Side-chain edits in a minibinder against an FeS cluster biogenesis protein

A loop phenylalanine, touched by five binder side chains, was the most distinctive residue of the site on this target, an FeS cluster biogenesis domain-containing protein from Lactobacillaceae. The binder was a helical miniprotein of 69 residues. All structures and binding effects described here were predicted by computation, and none was measured.

Target sequence: MKIEVTEQAQAKLEKYVEADKKILLDLDDGFGRYSDEGTCALLTKFRILVLDEGADLSDYSVHLESPIGTIYFKDSAKAFLDDGMSLKVDPKTQLLVFSNTKEIIDKSVNIIDAK

Starting binder: SREKIELRIFLHNQRIRELRREEREVERELRRASGEEAEDLETRLYRIRRAIIFHNDQLKKLYERLRAQ

Here is the predicted structure of the unmutated complex.
């Protein structure tokens, strides 16, 4: 399964790729090792979670192929997957925008360097 | 905690009820629509149905967690 990552979006992530970090397209939904149990996913908020190479990825079995390598996708967010996903940069805010073929899923995706 | 899991279950169910009401309204409007208006309504209907699937998936995971408590 593939995700488009525009050159501008690649530029925001390249330092983490060069450092061999794991890049996760994560939904902060109260499930899994990196989300607090009390978090409520009524507002679907995505983030790029940057983790060390050896991090536990057991909740991220969906792997998205991209120009910058594998992006690990949160299993609990599978309803958002389709064949035309993209990460782009909003020219006004300079934040990442996550979309699929049907909708803009999150227009303000933050990068969180967690470890 | 068990209380936080039960609150999340309640909130997801409440959201699903709201989404199903909106789904019925959009379906009614779609029957009267054509052209660009119909296309916009179909896109909105897709988003509603995707959201229902997502919240149901969350509920399944929450019930599993509740049983493990």
């Amino acid at each position: 399964m593939k995700i488009e990552v525009t050159e501008q979006a690649q530029a925001k992530l390249e330092k983490y790729v060069e450092a061999d970090k794991k890049i996760l397209l994560d939904l902060d939904d109260g499930f899994g090792r990196y989300s607090d149990e009390g978090t409520c996913a009524l507002l679907t908020k995505f983030r790029i979670l940057v983790l060390d190479e050896g991090a536990d990825l057991s909740d991220y079995s969906v792997h998205l192929e991209s120009p910058i390598g594998t992006i690990y996708f949160k299993d609990s967010a599978k309803a958002f997957l389709d064949d035309g996903m993209s990460l782009k940069v909003d020219p006004k805010t300079q934040l990442l925008v996550f979309s699929n073929t049907k909708e803009i899923i999150d227009k303000s995706v933050n990068i969180i360097d967690a470890k | 905690s068990r209380e936080k899991i039960e609150l999340r279950i309640f909130l997801h169910n409440q959201r699903i009820r709201e989404l199903r009401r909106e789904e019925r309204e959009v379906e009614r409007e779609l029957r009267r629509a054509s052209g660009e208006e119909a296309e916009d309504l179909e896109t909105r209907l897709y988003r509603i149905r995707r959201a229902i699937i997502f919240h149901n998936d969350q509920l399944k995971k929450l019930y599993e967690r509740l049983r493990a408590q």

That phenylalanine, target F31, was surrounded by binder R8 from helix 1 and Q58, K61, L62 and R65 from helix 2. Helix 1 also covered target L42, while helix 2 ran across target F80 to E103. Each mutant was made from and compared with the reference, the best design up to that point, beginning with the starting binder.

Mutant 1. R50A removed a helix 2 arginine that lay against target A79 and F80 and formed a salt bridge with E103. Predicted binding was greatly reduced. No reliable complex emerged, probably because alanine could supply neither the long packing surface nor the charge.

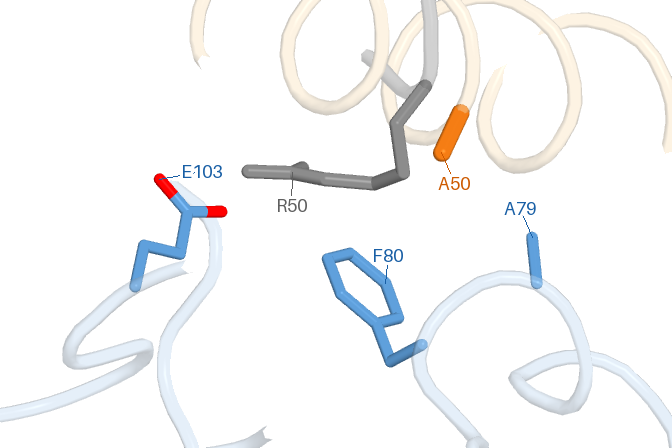
R50A beside target A79, F80 and E103, with the old side chain gray, the new one orange and target residues blue. These views use one predicted model apiece and draw its polar contacts as dashes; the text follows the consensus of the predictions, so the two can differ.

Mutant 2. R47S/R50Q/D57Y changed both helix 2 arginines that touched target E103, plus an aspartate that grazed target K78. By the model, this mutant was far less likely to bind. Its placement was uncertain. Loss of positive charge near E103 was a plausible cause, although the edits were not separated.

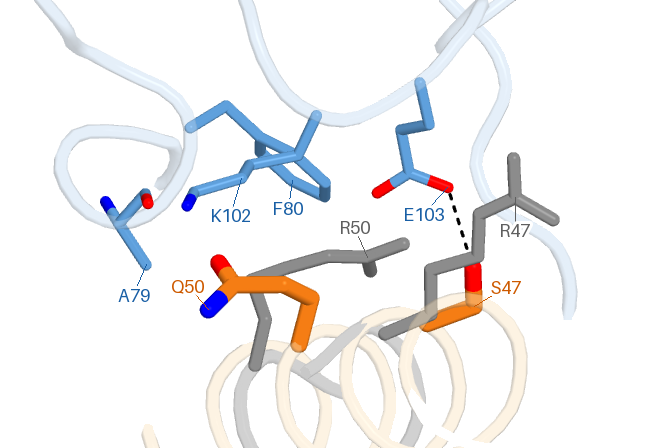
R50Q and R47S with target A79, F80, K102 and E103.

Mutant 3. S1N altered the binder's first residue, which just brushed target E37. Predicted binding was essentially unchanged, and the edit was not kept. The asparagine found no lasting partner, suggesting that this terminal side chain contributed little.

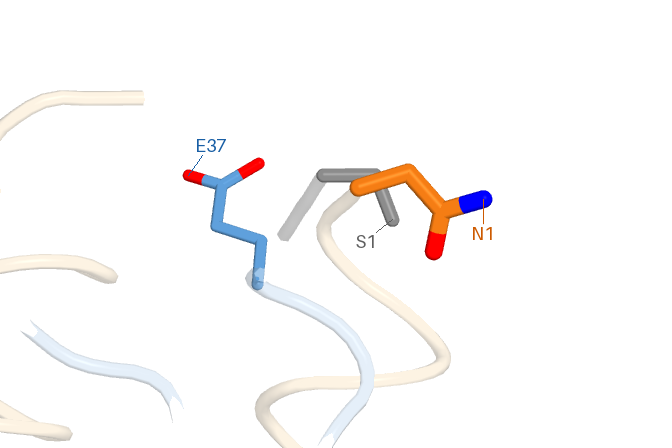
S1N near target E37.

Mutant 4. Q58Y replaced a helix 2 glutamine that hydrogen-bonded to target D29 and rested on F31. Predicted binding improved, and this mutant became the reference. The tyrosine bonded to the D29 backbone and packed against target D29, F31 and A41, so its broader surface may have helped. Elsewhere, binder H12 reached target A41 and binder Y46 bonded to target D82, while binder R8 lost its hold on D29 and F31.

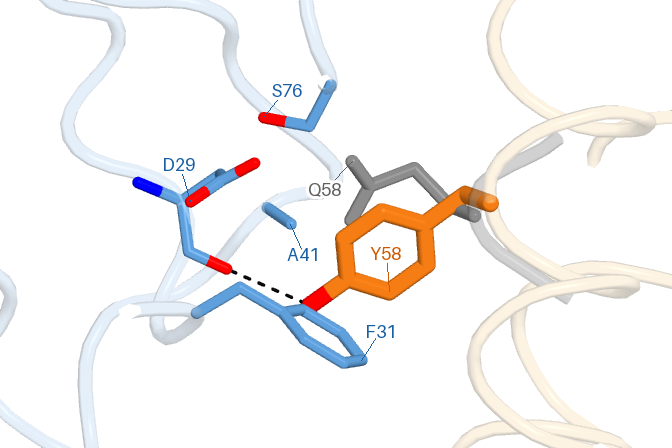
Q58Y among target D29, F31, A41 and S76.

Mutant 5. D57F put an aromatic ring next to binder Y58, replacing the aspartate that grazed target K78. The mutant was much less likely to bind, by the model. No dependable structure showed why, though crowding between the neighboring rings was one possibility.

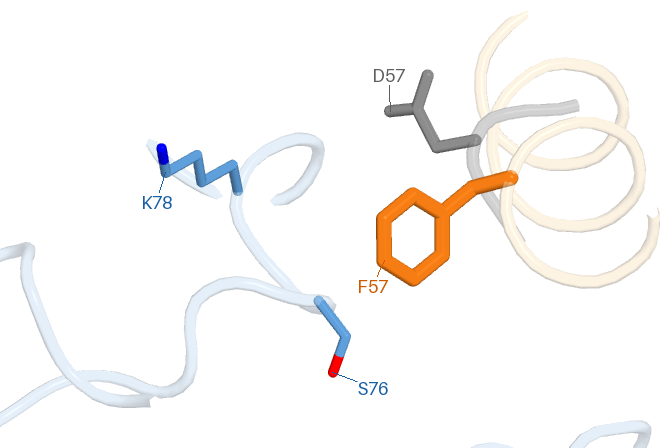
D57F beside target S76 and K78.

Mutant 6. H55K exchanged a helix 2 histidine that leaned on target L42. Predicted binding fell sharply, and the binder could not be placed with confidence. A flexible, charged lysine was presumably a poorer partner for leucine than the compact ring.

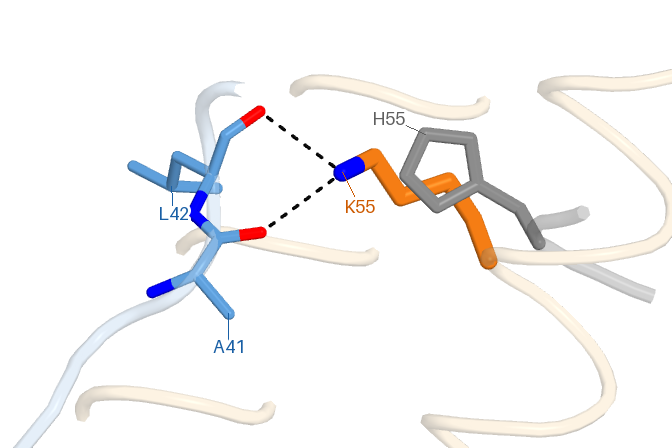
H55K with target A41 and L42.

Mutant 7. R65A shortened an arginine that covered target F31 from near the end of helix 2. Predicted binding was reduced. Alanine made no persistent contact with the target, which suggested that the arginine's reach to the ring was useful.

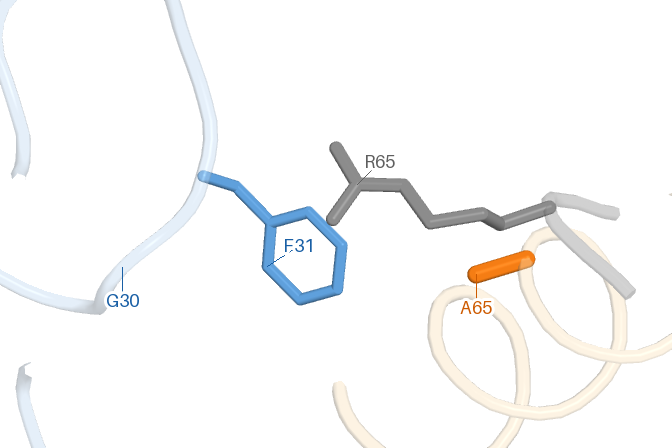
R65A near target G30 and F31.

Mutant 8. R65F offered target F31 an aromatic neighbor in place of the same arginine. The model rated this mutant far less likely to bind and gave no trustworthy arrangement. Taken with the alanine result, this implied a need for arginine's length, flexibility or polar tip, which a rigid ring could not meet.

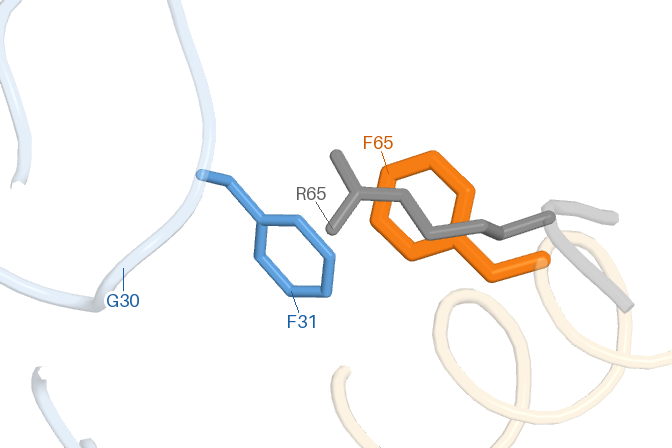
R65F near target G30 and F31.

Mutant 9. R8Y/Y46R/L62V spanned both helices. Binder R8 had bonded to the backbone of target E37, Y46 had bonded to target D82 and lain against K102 and E103, and binder L62 had touched target F31. Predicted binding was greatly reduced. The complex was poorly defined, and with three contact points altered, no single edit could be blamed.

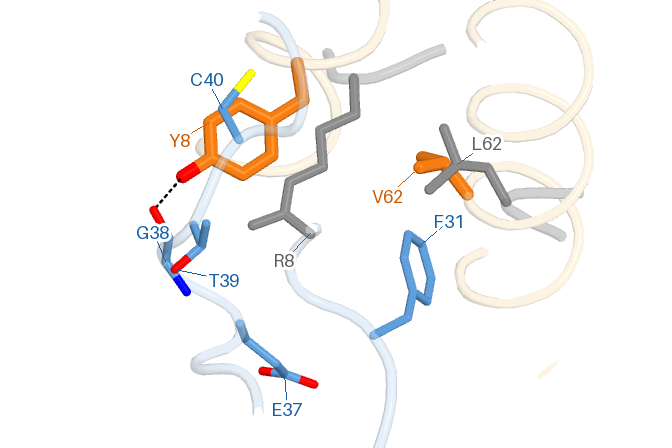
R8Y and L62V with target F31 and E37 through C40.

Mutant 10. F54I replaced the helix 2 ring seated against target L27 and F80. A large reduction in predicted binding followed, with no settled position for the binder. Isoleucine is also hydrophobic, but its shorter, branched shape probably could not span those two side chains.

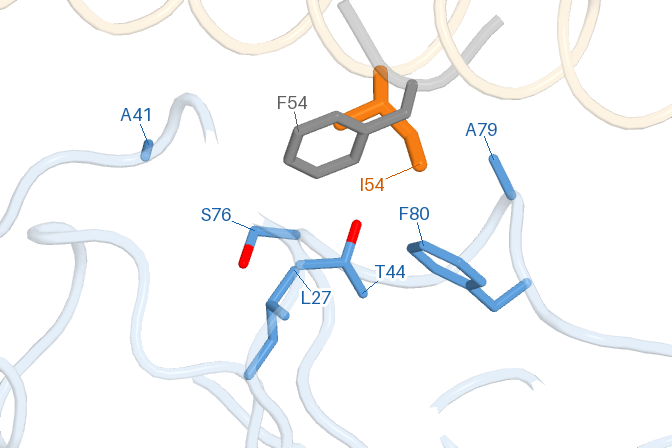
F54I among target residues including L27, T44 and F80.

Mutant 11. H12Y enlarged a helix 1 residue that rested on target A41 and L42. By the model, binding became far less likely. The new contacts could not be established, but tyrosine may have been too bulky so close to the target loop.

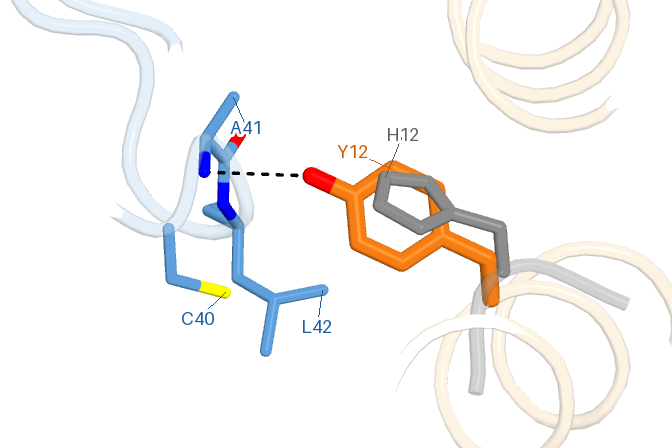
H12Y beside target C40, A41 and L42.

Mutant 12. R50Y/D57W/Y58V changed three helix 2 residues: the arginine paired with target E103, the aspartate near target K78, and the tyrosine against target D29, F31 and A41. Predicted binding dropped steeply, and no credible complex was obtained. Losing R50 might have been enough, as in mutant 1, though the other edits could have contributed.

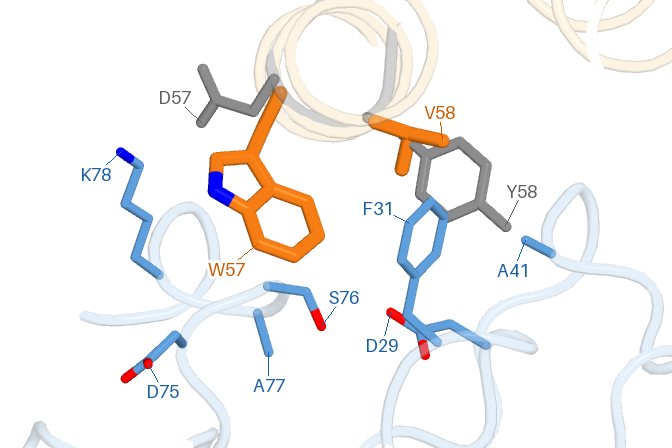
Y58V and D57W laid onto the reference's pose, with target D29, F31, A41 and D75 through K78.

Mutant 13. R15W placed tryptophan on helix 1, where arginine had only skimmed target L42. The mutant was far less likely to bind, by the model, and its orientation was unresolved. So slight an original contact did not explain the loss, though the large ring may have lacked room.

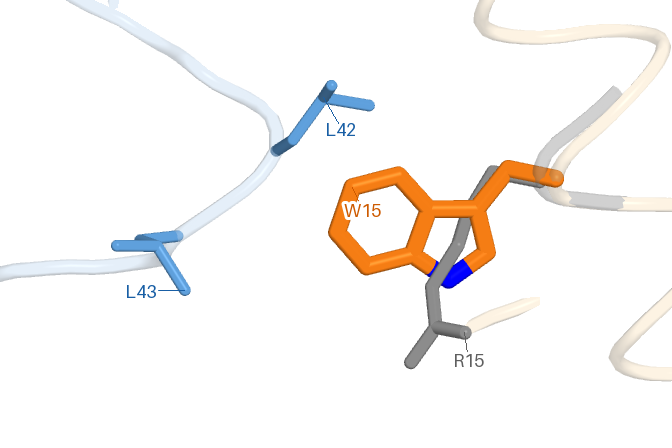
R15W laid onto the reference's pose, beside target L42 and L43.

Mutant 14. F54W enlarged the ring that met target L27 and F80. Predicted binding was about the same, so F54 stayed. Tryptophan kept both contacts, added target A41, T44 and A79, and bonded to the S76 backbone, while binder H12 traded target A41 for a bond to the C40 backbone. Either aromatic residue apparently served, and the extra contacts brought no clear benefit.

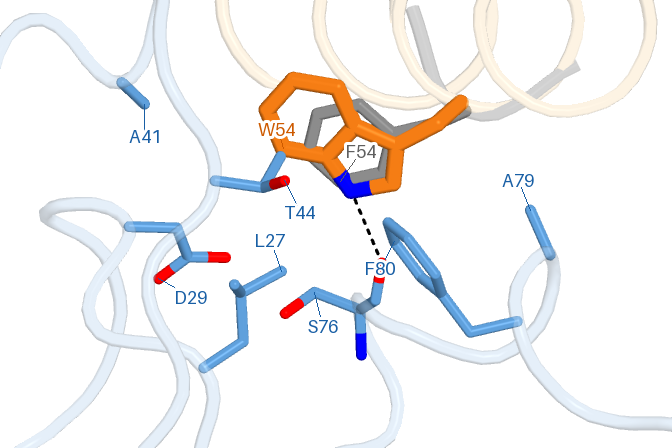
F54W among target residues including L27, A41, T44, S76, A79 and F80.

Mutant 15. R47K/K61R/L62I made three conservative exchanges on helix 2. R47 had formed a salt bridge with target E103, K61 had touched target F31 and S76, and L62 had touched target F31. Predicted binding was effectively unchanged, and the reference stood. All three positions kept their packing, which probably explained the tolerance, although the salt bridge was lost. Binder R61 gained a bond to the target D75 backbone but approached the like charge of target K78.

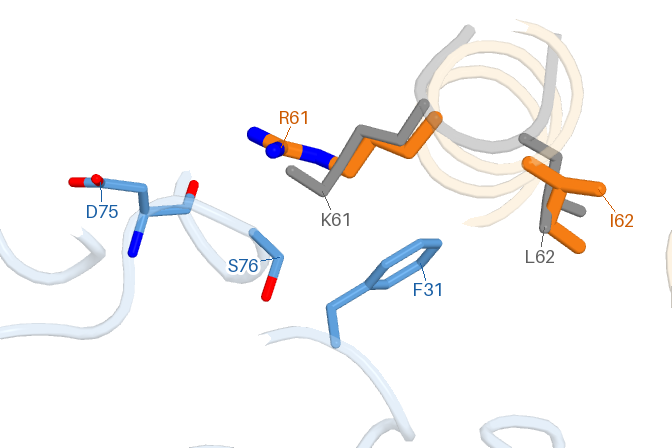
K61R and L62I with target F31, D75 and S76.

Mutant 16. L11V/H12E/R15L reworked the helix 1 face over target L42, which L11 and H12 pressed against and R15 skimmed. By the model, the mutant was about as likely to bind as the reference, and it was not adopted. V11 lost steady contact, and E12 and L15 only brushed L42. Binder R8 shifted from target E37 onto L42, perhaps compensating.

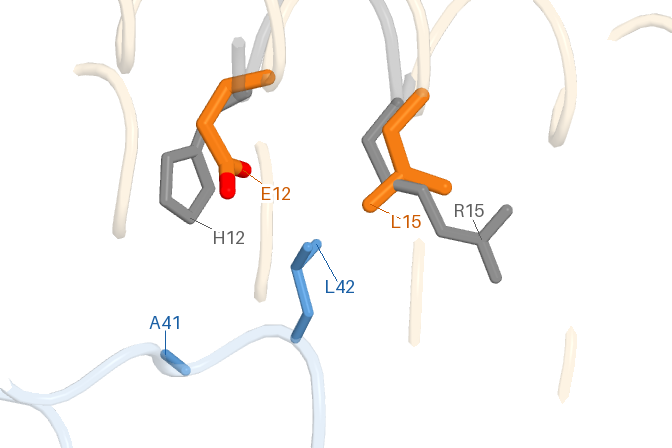
H12E and R15L beside target A41 and L42.

Mutant 17. R15E/D57F/Y58Q altered the residues that grazed target L42 and K78, and restored glutamine where tyrosine had met target D29, F31 and A41. Predicted binding improved greatly, making this the new reference. F57 lay against target S76 and K78, Q58 touched F31 and bonded to target D29 and the S76 backbone, and E15 only brushed target L42. Binder R8 regained the D29 backbone, while binder H12 left A41 and L42. Since D57F had fared badly beside Y58, the slimmer glutamine may have let the ring settle, although a contribution from E15 could not be excluded.

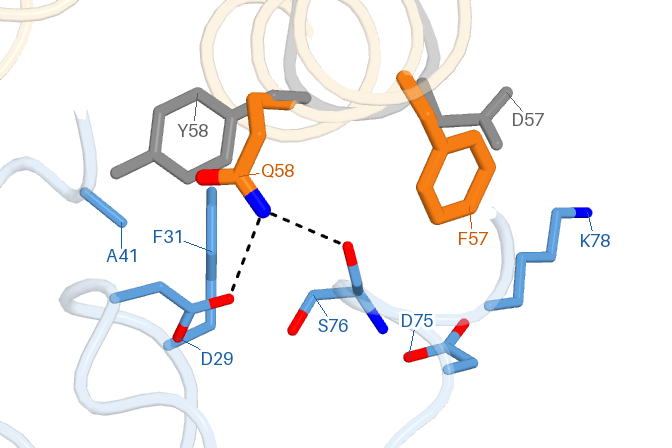
Y58Q and D57F with target D29, F31, A41, D75, S76 and K78.

Mutant 18. F57E substituted an acid for the ring lying on target S76 and K78. Predicted binding was greatly reduced. Glutamate scarcely reached K78 despite its opposite charge, and binder H12 returned to target L42. Nonpolar packing at position 57 therefore seemed important in this background.

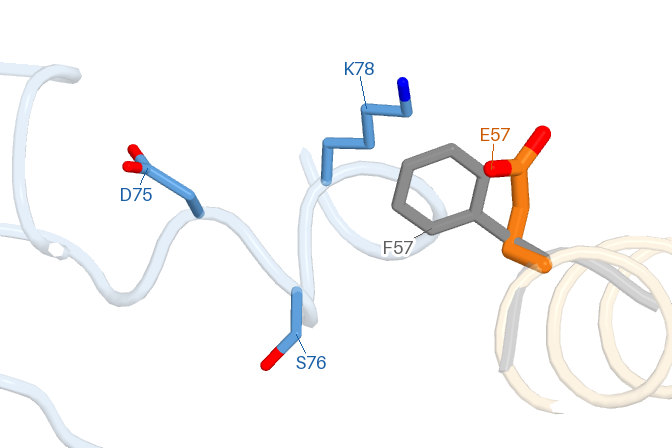
F57E beside target D75, S76 and K78.

Mutant 19. E15R/Y46V/K61R changed the glutamate near target L42, the tyrosine engaging target D82, K102 and E103, and the lysine that touched target F31 and S76 and now paired with D75. Binding was far less likely, by the model, and no reliable structure resulted. Arginine had been tolerated at 15 and 61 in earlier backgrounds, making Y46V the leading suspect, but it was never tested alone.

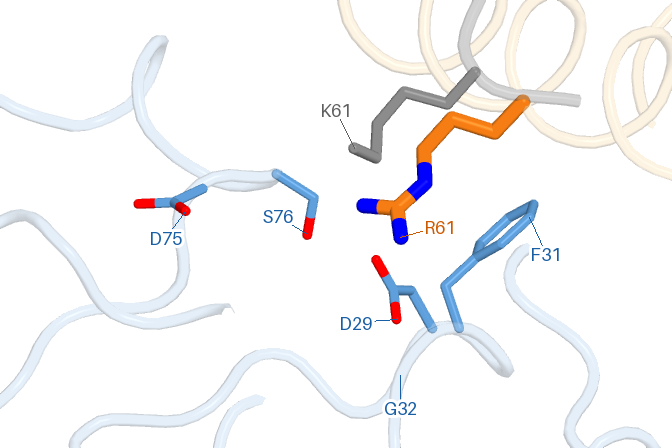
K61R among target D29, F31, G32, D75 and S76.

The best design overall was mutant 17, which differed from the start only by R15E/D57F. Its interface was confidently modelled, and its predicted binding was greatly improved over the starting binder's.

Final binder: SREKIELRIFLHNQEIRELRREEREVERELRRASGEEAEDLETRLYRIRRAIIFHNFQLKKLYERLRAQ

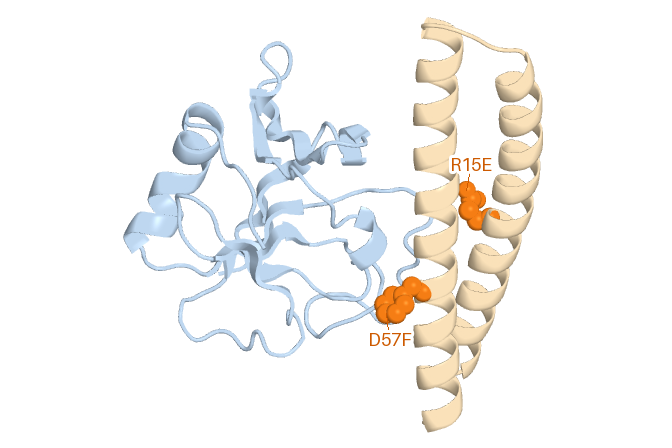
The final complex, with the target pale blue, the binder pale orange and side chains that differ from the start as orange spheres.

The predictions favored an interface carried mainly by helix 2. They preferred arginine at binder position 50 to cover target A79 and F80 and pair with E103, phenylalanine or tryptophan at 54 against target L27 and F80, and histidine over lysine at 55 beside target L42. Phenylalanine at 57 suited target S76 and K78 when accompanied by binder Q58 and E15. Target F31 was best enclosed by Q58, a long basic residue at 61, an aliphatic one at 62 and arginine at 65. Binder R8, bonded to the target's loop backbone, and Y46, bonded to target D82, also appeared worth keeping, though neither was edited alone.

The predictions disfavored bulky aromatic residues at binder positions 12 and 15, adjacent rings at 57 and 58, glutamate in place of F57, isoleucine at 54, and every tested replacement of R50 or R65.